Editing a nanobody against a Chloroflexota four helix bundle protein

Target, a four helix bundle protein from Chloroflexota (possibly one domain of it): MSDKFVKFEDWEKTVPDFIKKDSLWESLYYRVALYLYDLVWDDCEILQKDFRAKNNVGQVVRSSGGISANMEEAAGRGIGTPDYVRILKISLDEIRETRGWYYRSRHALPSELLEHRFKVIDRLKALVVNTLNSHKGNLGKKK

Starting nanobody: QVQLVESGGGLVQPGRSLRLSCAASGYISSSRRRAWYRQAPGKQRELVASISSFGWIYYADSVKGRFTISRDNGKNTVYLQMNSLKPEDTAVYYCNVYLGYYWGQGTQVTVSS

Here is the predicted structure of the unmutated complex.
Amino acid sequence: MSDKFVKFEDWEKTVPDFIKKDSLWESLYYRVALYLYDLVWDDCEILQKDFRAKNNVGQVVRSSGGISANMEEAAGRGIGTPDYVRILKISLDEIRETRGWYYRSRHALPSELLEHRFKVIDRLKALVVNTLNSHKGNLGKKK
Amino acid sequence: QVQLVESGGGLVQPGRSLRLSCAASGYISSSRRRAWYRQAPGKQRELVASISSFGWIYYADSVKGRFTISRDNGKNTVYLQMNSLKPEDTAVYYCNVYLGYYWGQGTQVTVSS
């Protein structure tokens, strides 16, 4: 059953080289955020077929797209600056909201798909939290 | 429900060609990525090739130059043209629609003298 889902590593192999030129692509949390967005895109095809669940499509597309979009904006502010940290926390908020939309969508999604998506979302959350903590630790060692 | 049916497998001698097809029943958006995987006995399933709706193509190093993936969105079908087949290509070949949720049942390819 674990072989039923395309792994992050296999998804990553299919991304063309010209897309990977941006230095932000070197960040694991950014690549995982984009992988999650592609998973959301597929899952929305299931959601759109259920009359009640289709209202969740726009919400989860927006929240999951906001994860990587805020990472792009944060990187543009300069890694480690206060603005970087502030905007990366907005990505964390979008991760939490995306998790919520998957829970609210549970009635229209297969249970093993949900379990996989929650694992990906929680992994992404941990990556972002660890990144945020590394910058707080750096600020604390001044002087 | 979308179902995927692979066809075109068989027993062939090394150096010969096979063309695999994967037809879908039910609706699949033309924007969806299509892919071929294979699994040899006792080995993990490996990605062989993928094609996006915009023609972005990936091939595993072991098949580059010998295999060609293509798609016909009007027929909801993806193809794998396998030329210059080697014994190492022996496997069950699976298609999927995109990130792994839609899988076919597989078609056996055996390359043997």

The site was mostly helical, taking in the target's N-terminal stretch from Lys4 to Phe18 and a helix bearing Asp38, Leu39, Asp42 and Ile46. In the starting binder, CDR3 paired its backbone with target Val6 and lay against that helix. CDR1 reached target Thr14 and Asp42, CDR2 sat around target Thr14 and Pro16, and the framework hydrogen-bonded to target Lys4 and Asp10. Numbering is sequential along each chain and follows no antibody scheme. All structures and outcomes were computed, not measured.

Round 1 tried N96F/Y98H in CDR3, which weakened predicted affinity. Binder Phe96 rested on target Val6, which the asparagine had only grazed, while His98 lay against target Trp11 where the tyrosine had met Asp42. Binder Arg33 also went from hydrogen-bonding with target Thr14 to simply touching it. Neither edit could be blamed separately, and both were dropped.

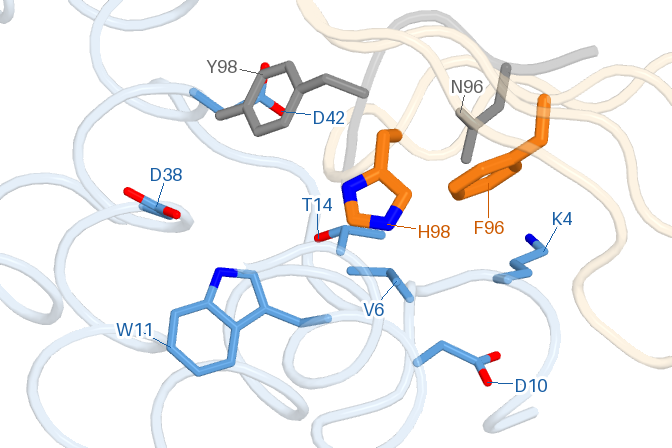
N96F/Y98H near target Val6, Trp11, Thr14 and Asp42, with old side chains in gray, new ones in orange and target residues in blue. The close-ups each come from a single predicted structure, whose polar contacts are dashed; a bond that most other predictions lack is treated as absent in the text.

When G100E was applied in round 2, predicted binding went down. Gly100 in CDR3 had brushed target Lys4, Phe5 and Val6. The glutamate put a negative charge close to target Asp42, and repulsion probably outweighed gains elsewhere, including a hydrogen bond from binder Arg45 to the backbone of target Asp3. Glycine stayed.

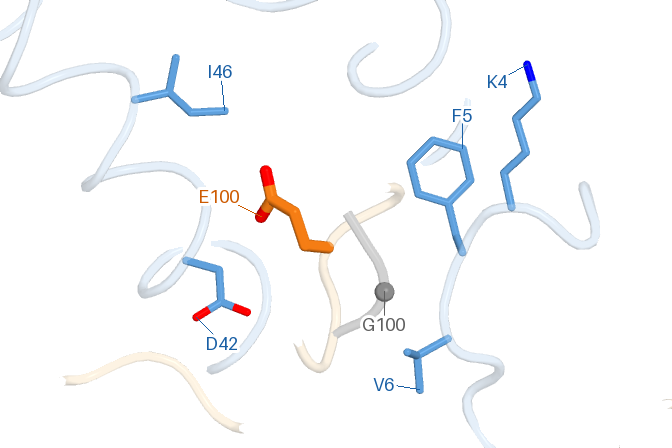
G100E among target Lys4, Phe5, Val6, Asp42 and Ile46.

With R33Y/G100N introduced in round 3, the computed verdict was about the same binding. In CDR1, Tyr33 gave up the arginine's hydrogen bond to target Thr14 and hardly reached it. Binder Asn100 made only glancing contact with target Lys4 and Asp42. Unless the edits offset each other, that hydrogen bond was dispensable and a modest neutral side chain was tolerable at 100. The starting design remained the best so far.

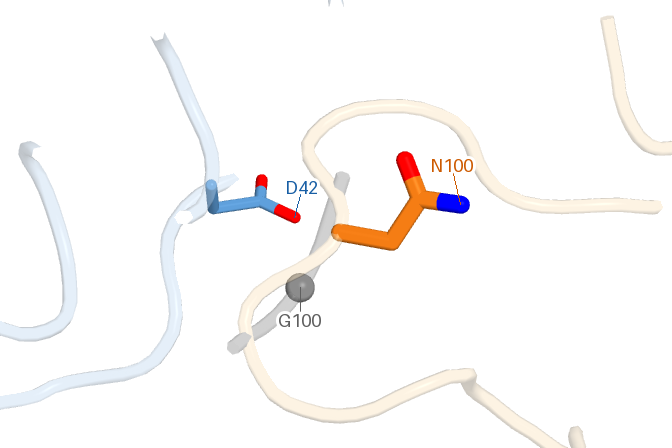
G100N beside target Asp42, with the old binder laid onto the new pose.

Y58N was evaluated in round 4, and the prediction was strongly unfavorable. Tyr58 in CDR2 had lain against target Lys13 and Thr14, and with asparagine there the binder could not be placed reliably. A short amide presumably could not replace the broad surface that a ring offers to the carbon atoms of those residues. The edit was discarded.

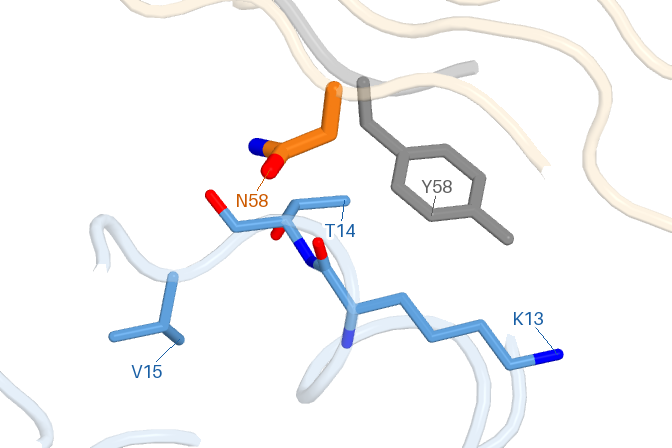
Y58N with target Lys13, Thr14 and Val15.

Round 5 tested L99Y, which improved predicted affinity. Leu99 in CDR3 had made a backbone-to-backbone hydrogen bond with target Val6 and nestled against Val6, Asp38 and Leu39. Tyrosine kept all of this and also reached target Trp11 and Asp42. The larger ring seems to have better filled the space between the target's N-terminal stretch and its acidic helix. This became the best design so far.

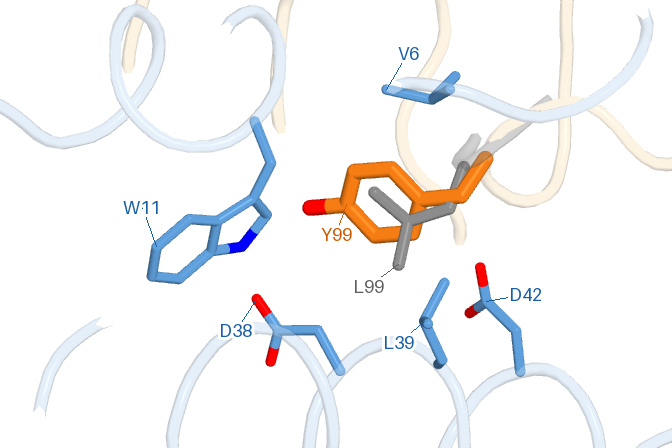
L99Y among target Val6, Trp11, Asp38, Leu39 and Asp42.

When I57T was applied to that design in round 6, predicted binding fell. Neither side chain at this CDR2 position touched the target consistently. Neighboring binder Trp56 lost contact with target Ile19, but binder Arg32 gained a salt bridge to target Glu45, and Tyr99 a hydrogen bond to target Asp38. These mixed changes did not explain the result, and Ile57 was retained.

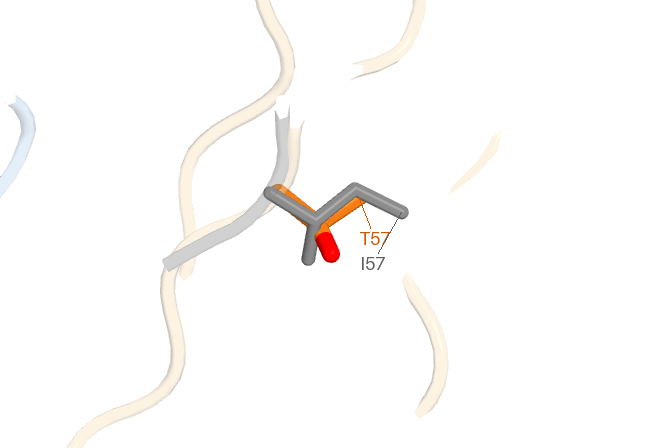
I57T, with no target residue close enough to be drawn.

With Y99K/Y101L introduced in round 7, the computed verdict was severe impairment. In CDR3, Tyr99 had sat between target Val6 and the acidic helix, and Tyr101 had covered target Ile46, Pro110 and Leu113. The variant had no dependable placement on the target. Losing both rings probably removed too much nonpolar contact, though the share of each was unknown. Both tyrosines stayed.

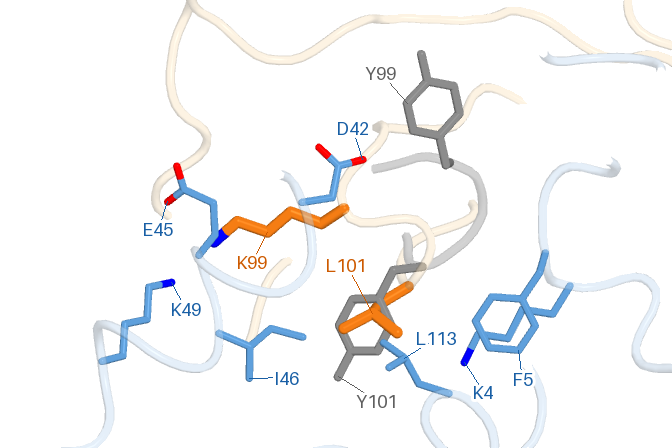
Y99K/Y101L laid onto the earlier design's pose, near target Phe5, Asp42, Ile46 and Leu113.

S50L was evaluated in round 8, and the prediction was strongly unfavorable. Ser50 in CDR2 had scarcely met target Thr14, whereas leucine pressed against it. Binder Arg32 and Arg33 gained salt bridges to target Glu45 and Asp42 respectively, while binder Trp56 lost target Ile19. The added bulk may have shifted the fit, but the contacts did not account for so large a drop. Serine was kept.

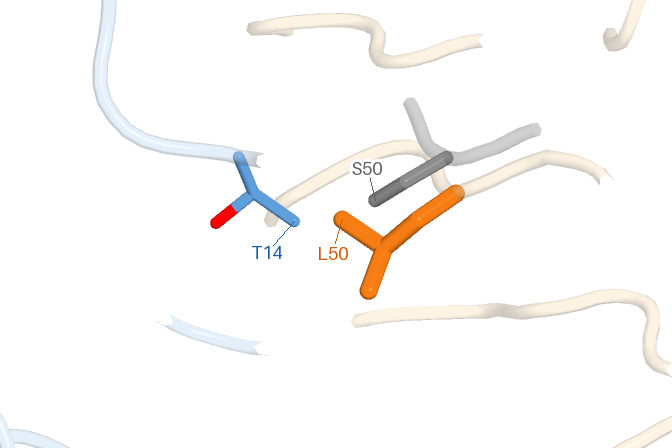
S50L beside target Thr14.

Round 9 tried W56Y/Y98G, which improved predicted affinity. In CDR2, Trp56 had covered target Pro16, Phe18 and Ile19. Tyr56 instead lay along target Thr14, Val15 and Pro16, and binder Phe54 joined it on the proline. In CDR3, Gly98 removed a ring that had rested on target Asp42 and Glu45, leaving only faint contact with Val6 and Asp42. A better seated CDR2, a less crowded CDR3 or both could have produced the gain. The pair joined L99Y in the best design so far.

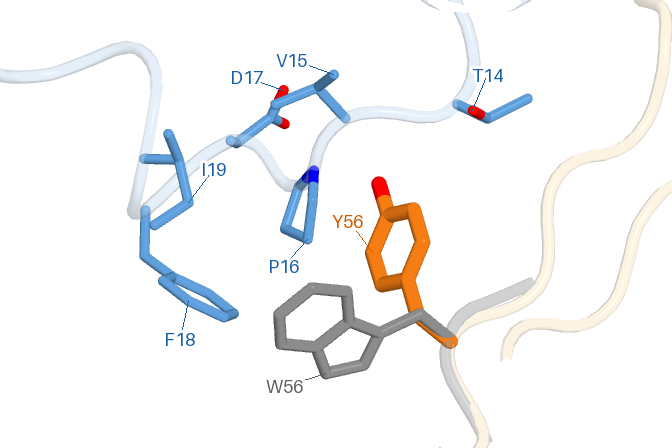
W56Y alongside the target stretch from Thr14 to Ile19.

When S31W was applied in round 10, predicted binding stayed roughly flat. Ser31 in CDR1 had hydrogen-bonded to target Trp41. Tryptophan traded that bond for packing against target Trp41 and Glu45, while binder Tyr37 lost its packing with target Asp10. Gains and losses may have cancelled, and the edit was not adopted.

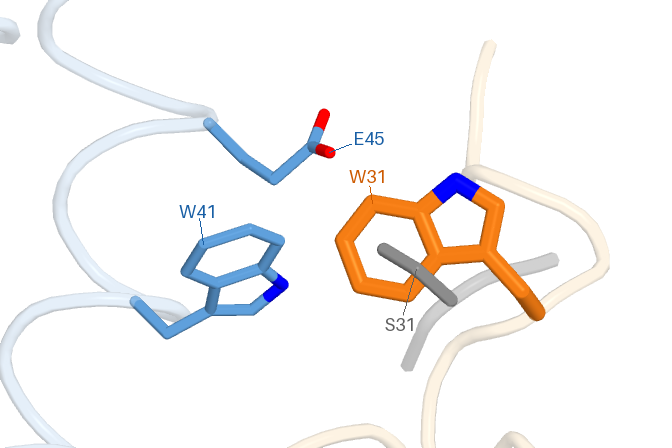
S31W beside target Trp41 and Glu45.

With Y56I introduced in round 11, the computed verdict was impaired binding. Binder Ile56 held on to target Pro16 but not Thr14 or Val15, and binder Phe54 came away from the proline. Flat aromatic rings stack well on proline, and a shorter, branched side chain apparently covered this stretch less well. Tyr56 stayed.

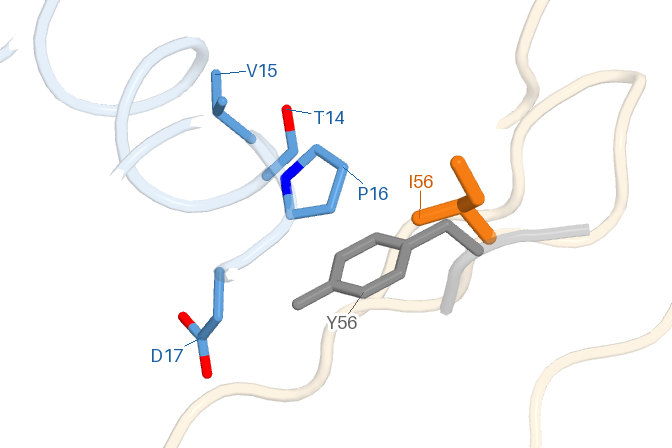
Y56I with target Thr14, Val15, Pro16 and Asp17.

R32K/G98D was evaluated in round 12, and the prediction was strongly unfavorable. Lys32 in CDR1 preserved the arginine's salt bridge to target Asp42 and its contact with Glu45. Binder Asp98, however, set a carboxylate against that same Asp42, and binder Tyr58 lost contact with target Thr14. Charge repulsion was the likelier cause, echoing G100E, although neither edit was tested alone. Both were dropped.

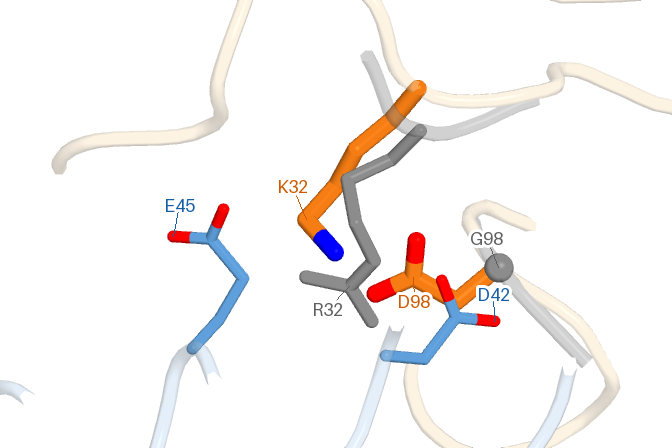
R32K/G98D near target Asp42 and Glu45.

Round 13 tested S31G, which left predicted affinity about as it was. Glycine lost the hydrogen bond to target Trp41 and made no lasting contact of its own, and binder Tyr56 slipped off target Thr14. With serine, tryptophan and glycine faring alike, binder position 31 appeared to contribute little. Serine remained.

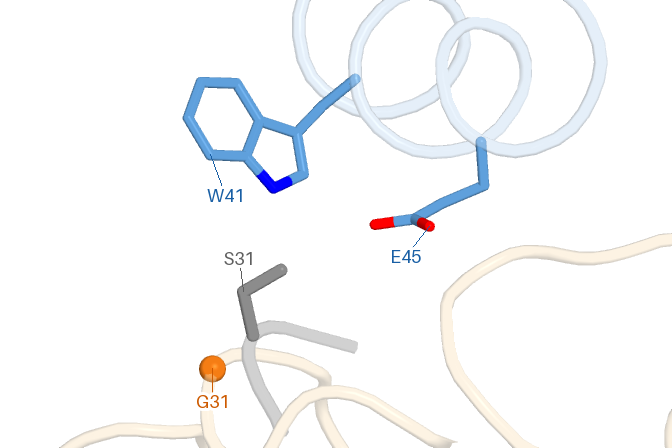
S31G beside target Trp41 and Glu45.

When G98F was applied in round 14, predicted binding went down. The phenylalanine leaned on target Val6, which glycine had only skimmed, and binder Tyr27 gained contact with target Lys49. Added contacts did not explain a loss. A ring here may have crowded CDR3, or the loop may have needed glycine's backbone freedom. Either reading fitted the removal of Tyr98 in round 9, and Gly98 was kept.

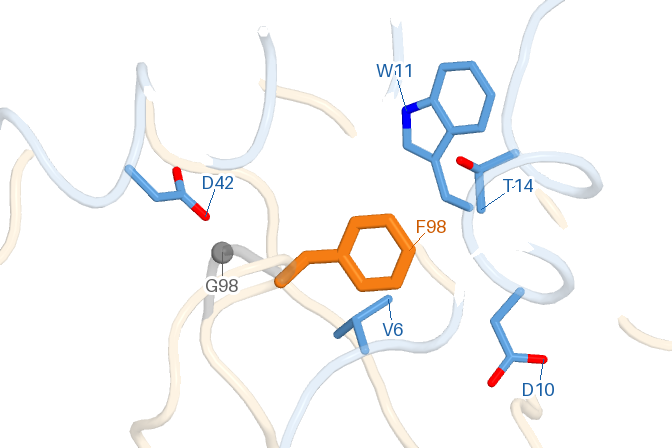
G98F among target Val6, Asp10, Trp11, Thr14 and Asp42.

With R32M introduced in round 15, the computed verdict was improved binding. Binder Arg32 had formed a salt bridge with target Asp42 and touched Glu45. Methionine simply lay against Asp42, while Ser29 in CDR1 gained packing and a hydrogen bond with target Glu45. A salt bridge must repay the cost of stripping water from its charges, so a neutral side chain that left Glu45 to the serine may have been the better trade. R32M was carried forward.

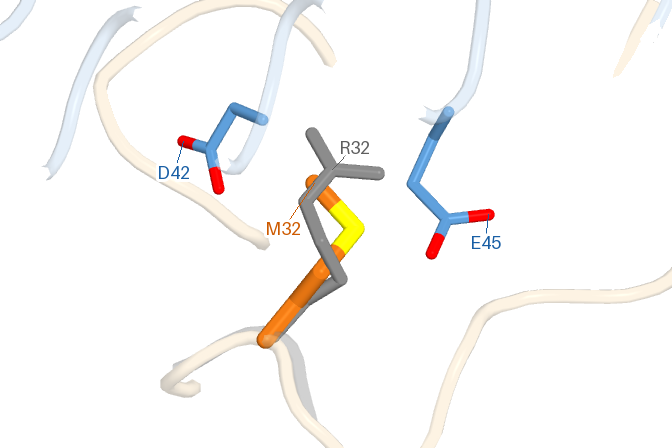
R32M beside target Asp42 and Glu45.

G98F/G100R was evaluated in round 16, and the prediction was strongly unfavorable. Both CDR3 glycines had touched the target only lightly. Phe98 now met target Val6, Trp11 and Thr14, while Arg100 reached target Ile46 and engaged Asp42 through a salt bridge and a hydrogen bond to its backbone. Elsewhere, binder Ser31 moved from target Trp41 to Glu45, and binder Arg45 lost its hydrogen bond to target Asp3. Two bulky side chains may have displaced the binder. G98F had already been unfavorable alone, but the arginine's share was not isolated, and neither edit was kept.

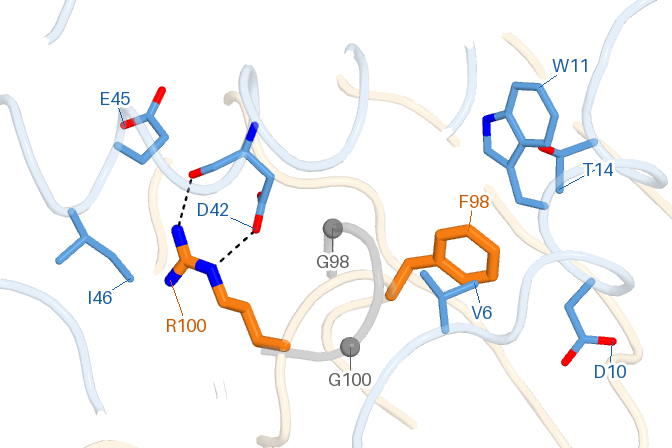
G98F/G100R among target Val6, Trp11, Thr14, Asp42, Glu45 and Ile46.

The best design overall carried R32M/W56Y/Y98G/L99Y. It had a confidently modelled interface and was predicted to bind far better than the start.

Final nanobody: QVQLVESGGGLVQPGRSLRLSCAASGYISSSMRRAWYRQAPGKQRELVASISSFGYIYYADSVKGRFTISRDNGKNTVYLQMNSLKPEDTAVYYCNVGYGYYWGQGTQVTVSS

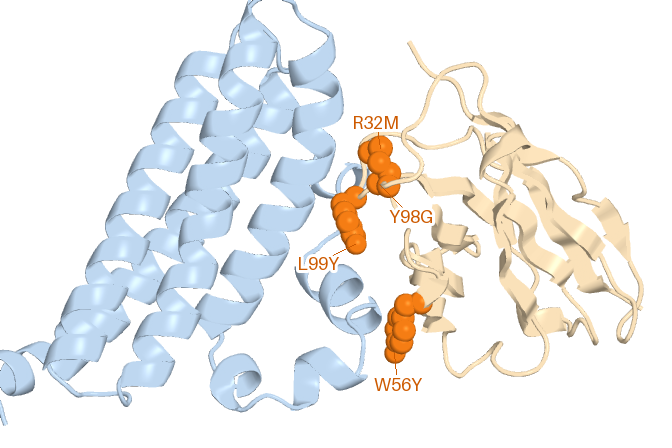
The whole final complex, with the target in pale blue, the binder in pale orange and the side chains that differ from the start as orange spheres.

The predictions favored a binder that met this target with aromatic side chains in two places. In CDR3, Tyr99 spanned target Val6, Trp11, Asp38 and Leu39 while pairing its backbone with Val6, and Tyr101, never edited alone, covered target Ile46 and Leu113. In CDR2, Tyr58 lay on target Lys13 and Thr14, and Tyr56 and Phe54 on target Pro16. Framework Tyr37, Arg45 and Trp103 added hydrogen bonds to target Asp10, Asp3 and Lys4 respectively, though their importance went untested.

Around these anchors, the predictions favored small binder residues, with serine at 50 and glycine at 98 and 100, although asparagine seemed tolerable at 100. They preferred methionine to arginine at 32 and isoleucine to threonine at 57, and were indifferent among the residues tried at 31. They argued against acidic side chains near target Asp42, nonaromatic replacements for the anchoring tyrosines, and bulk at 50 or 98, even where it brought new contacts.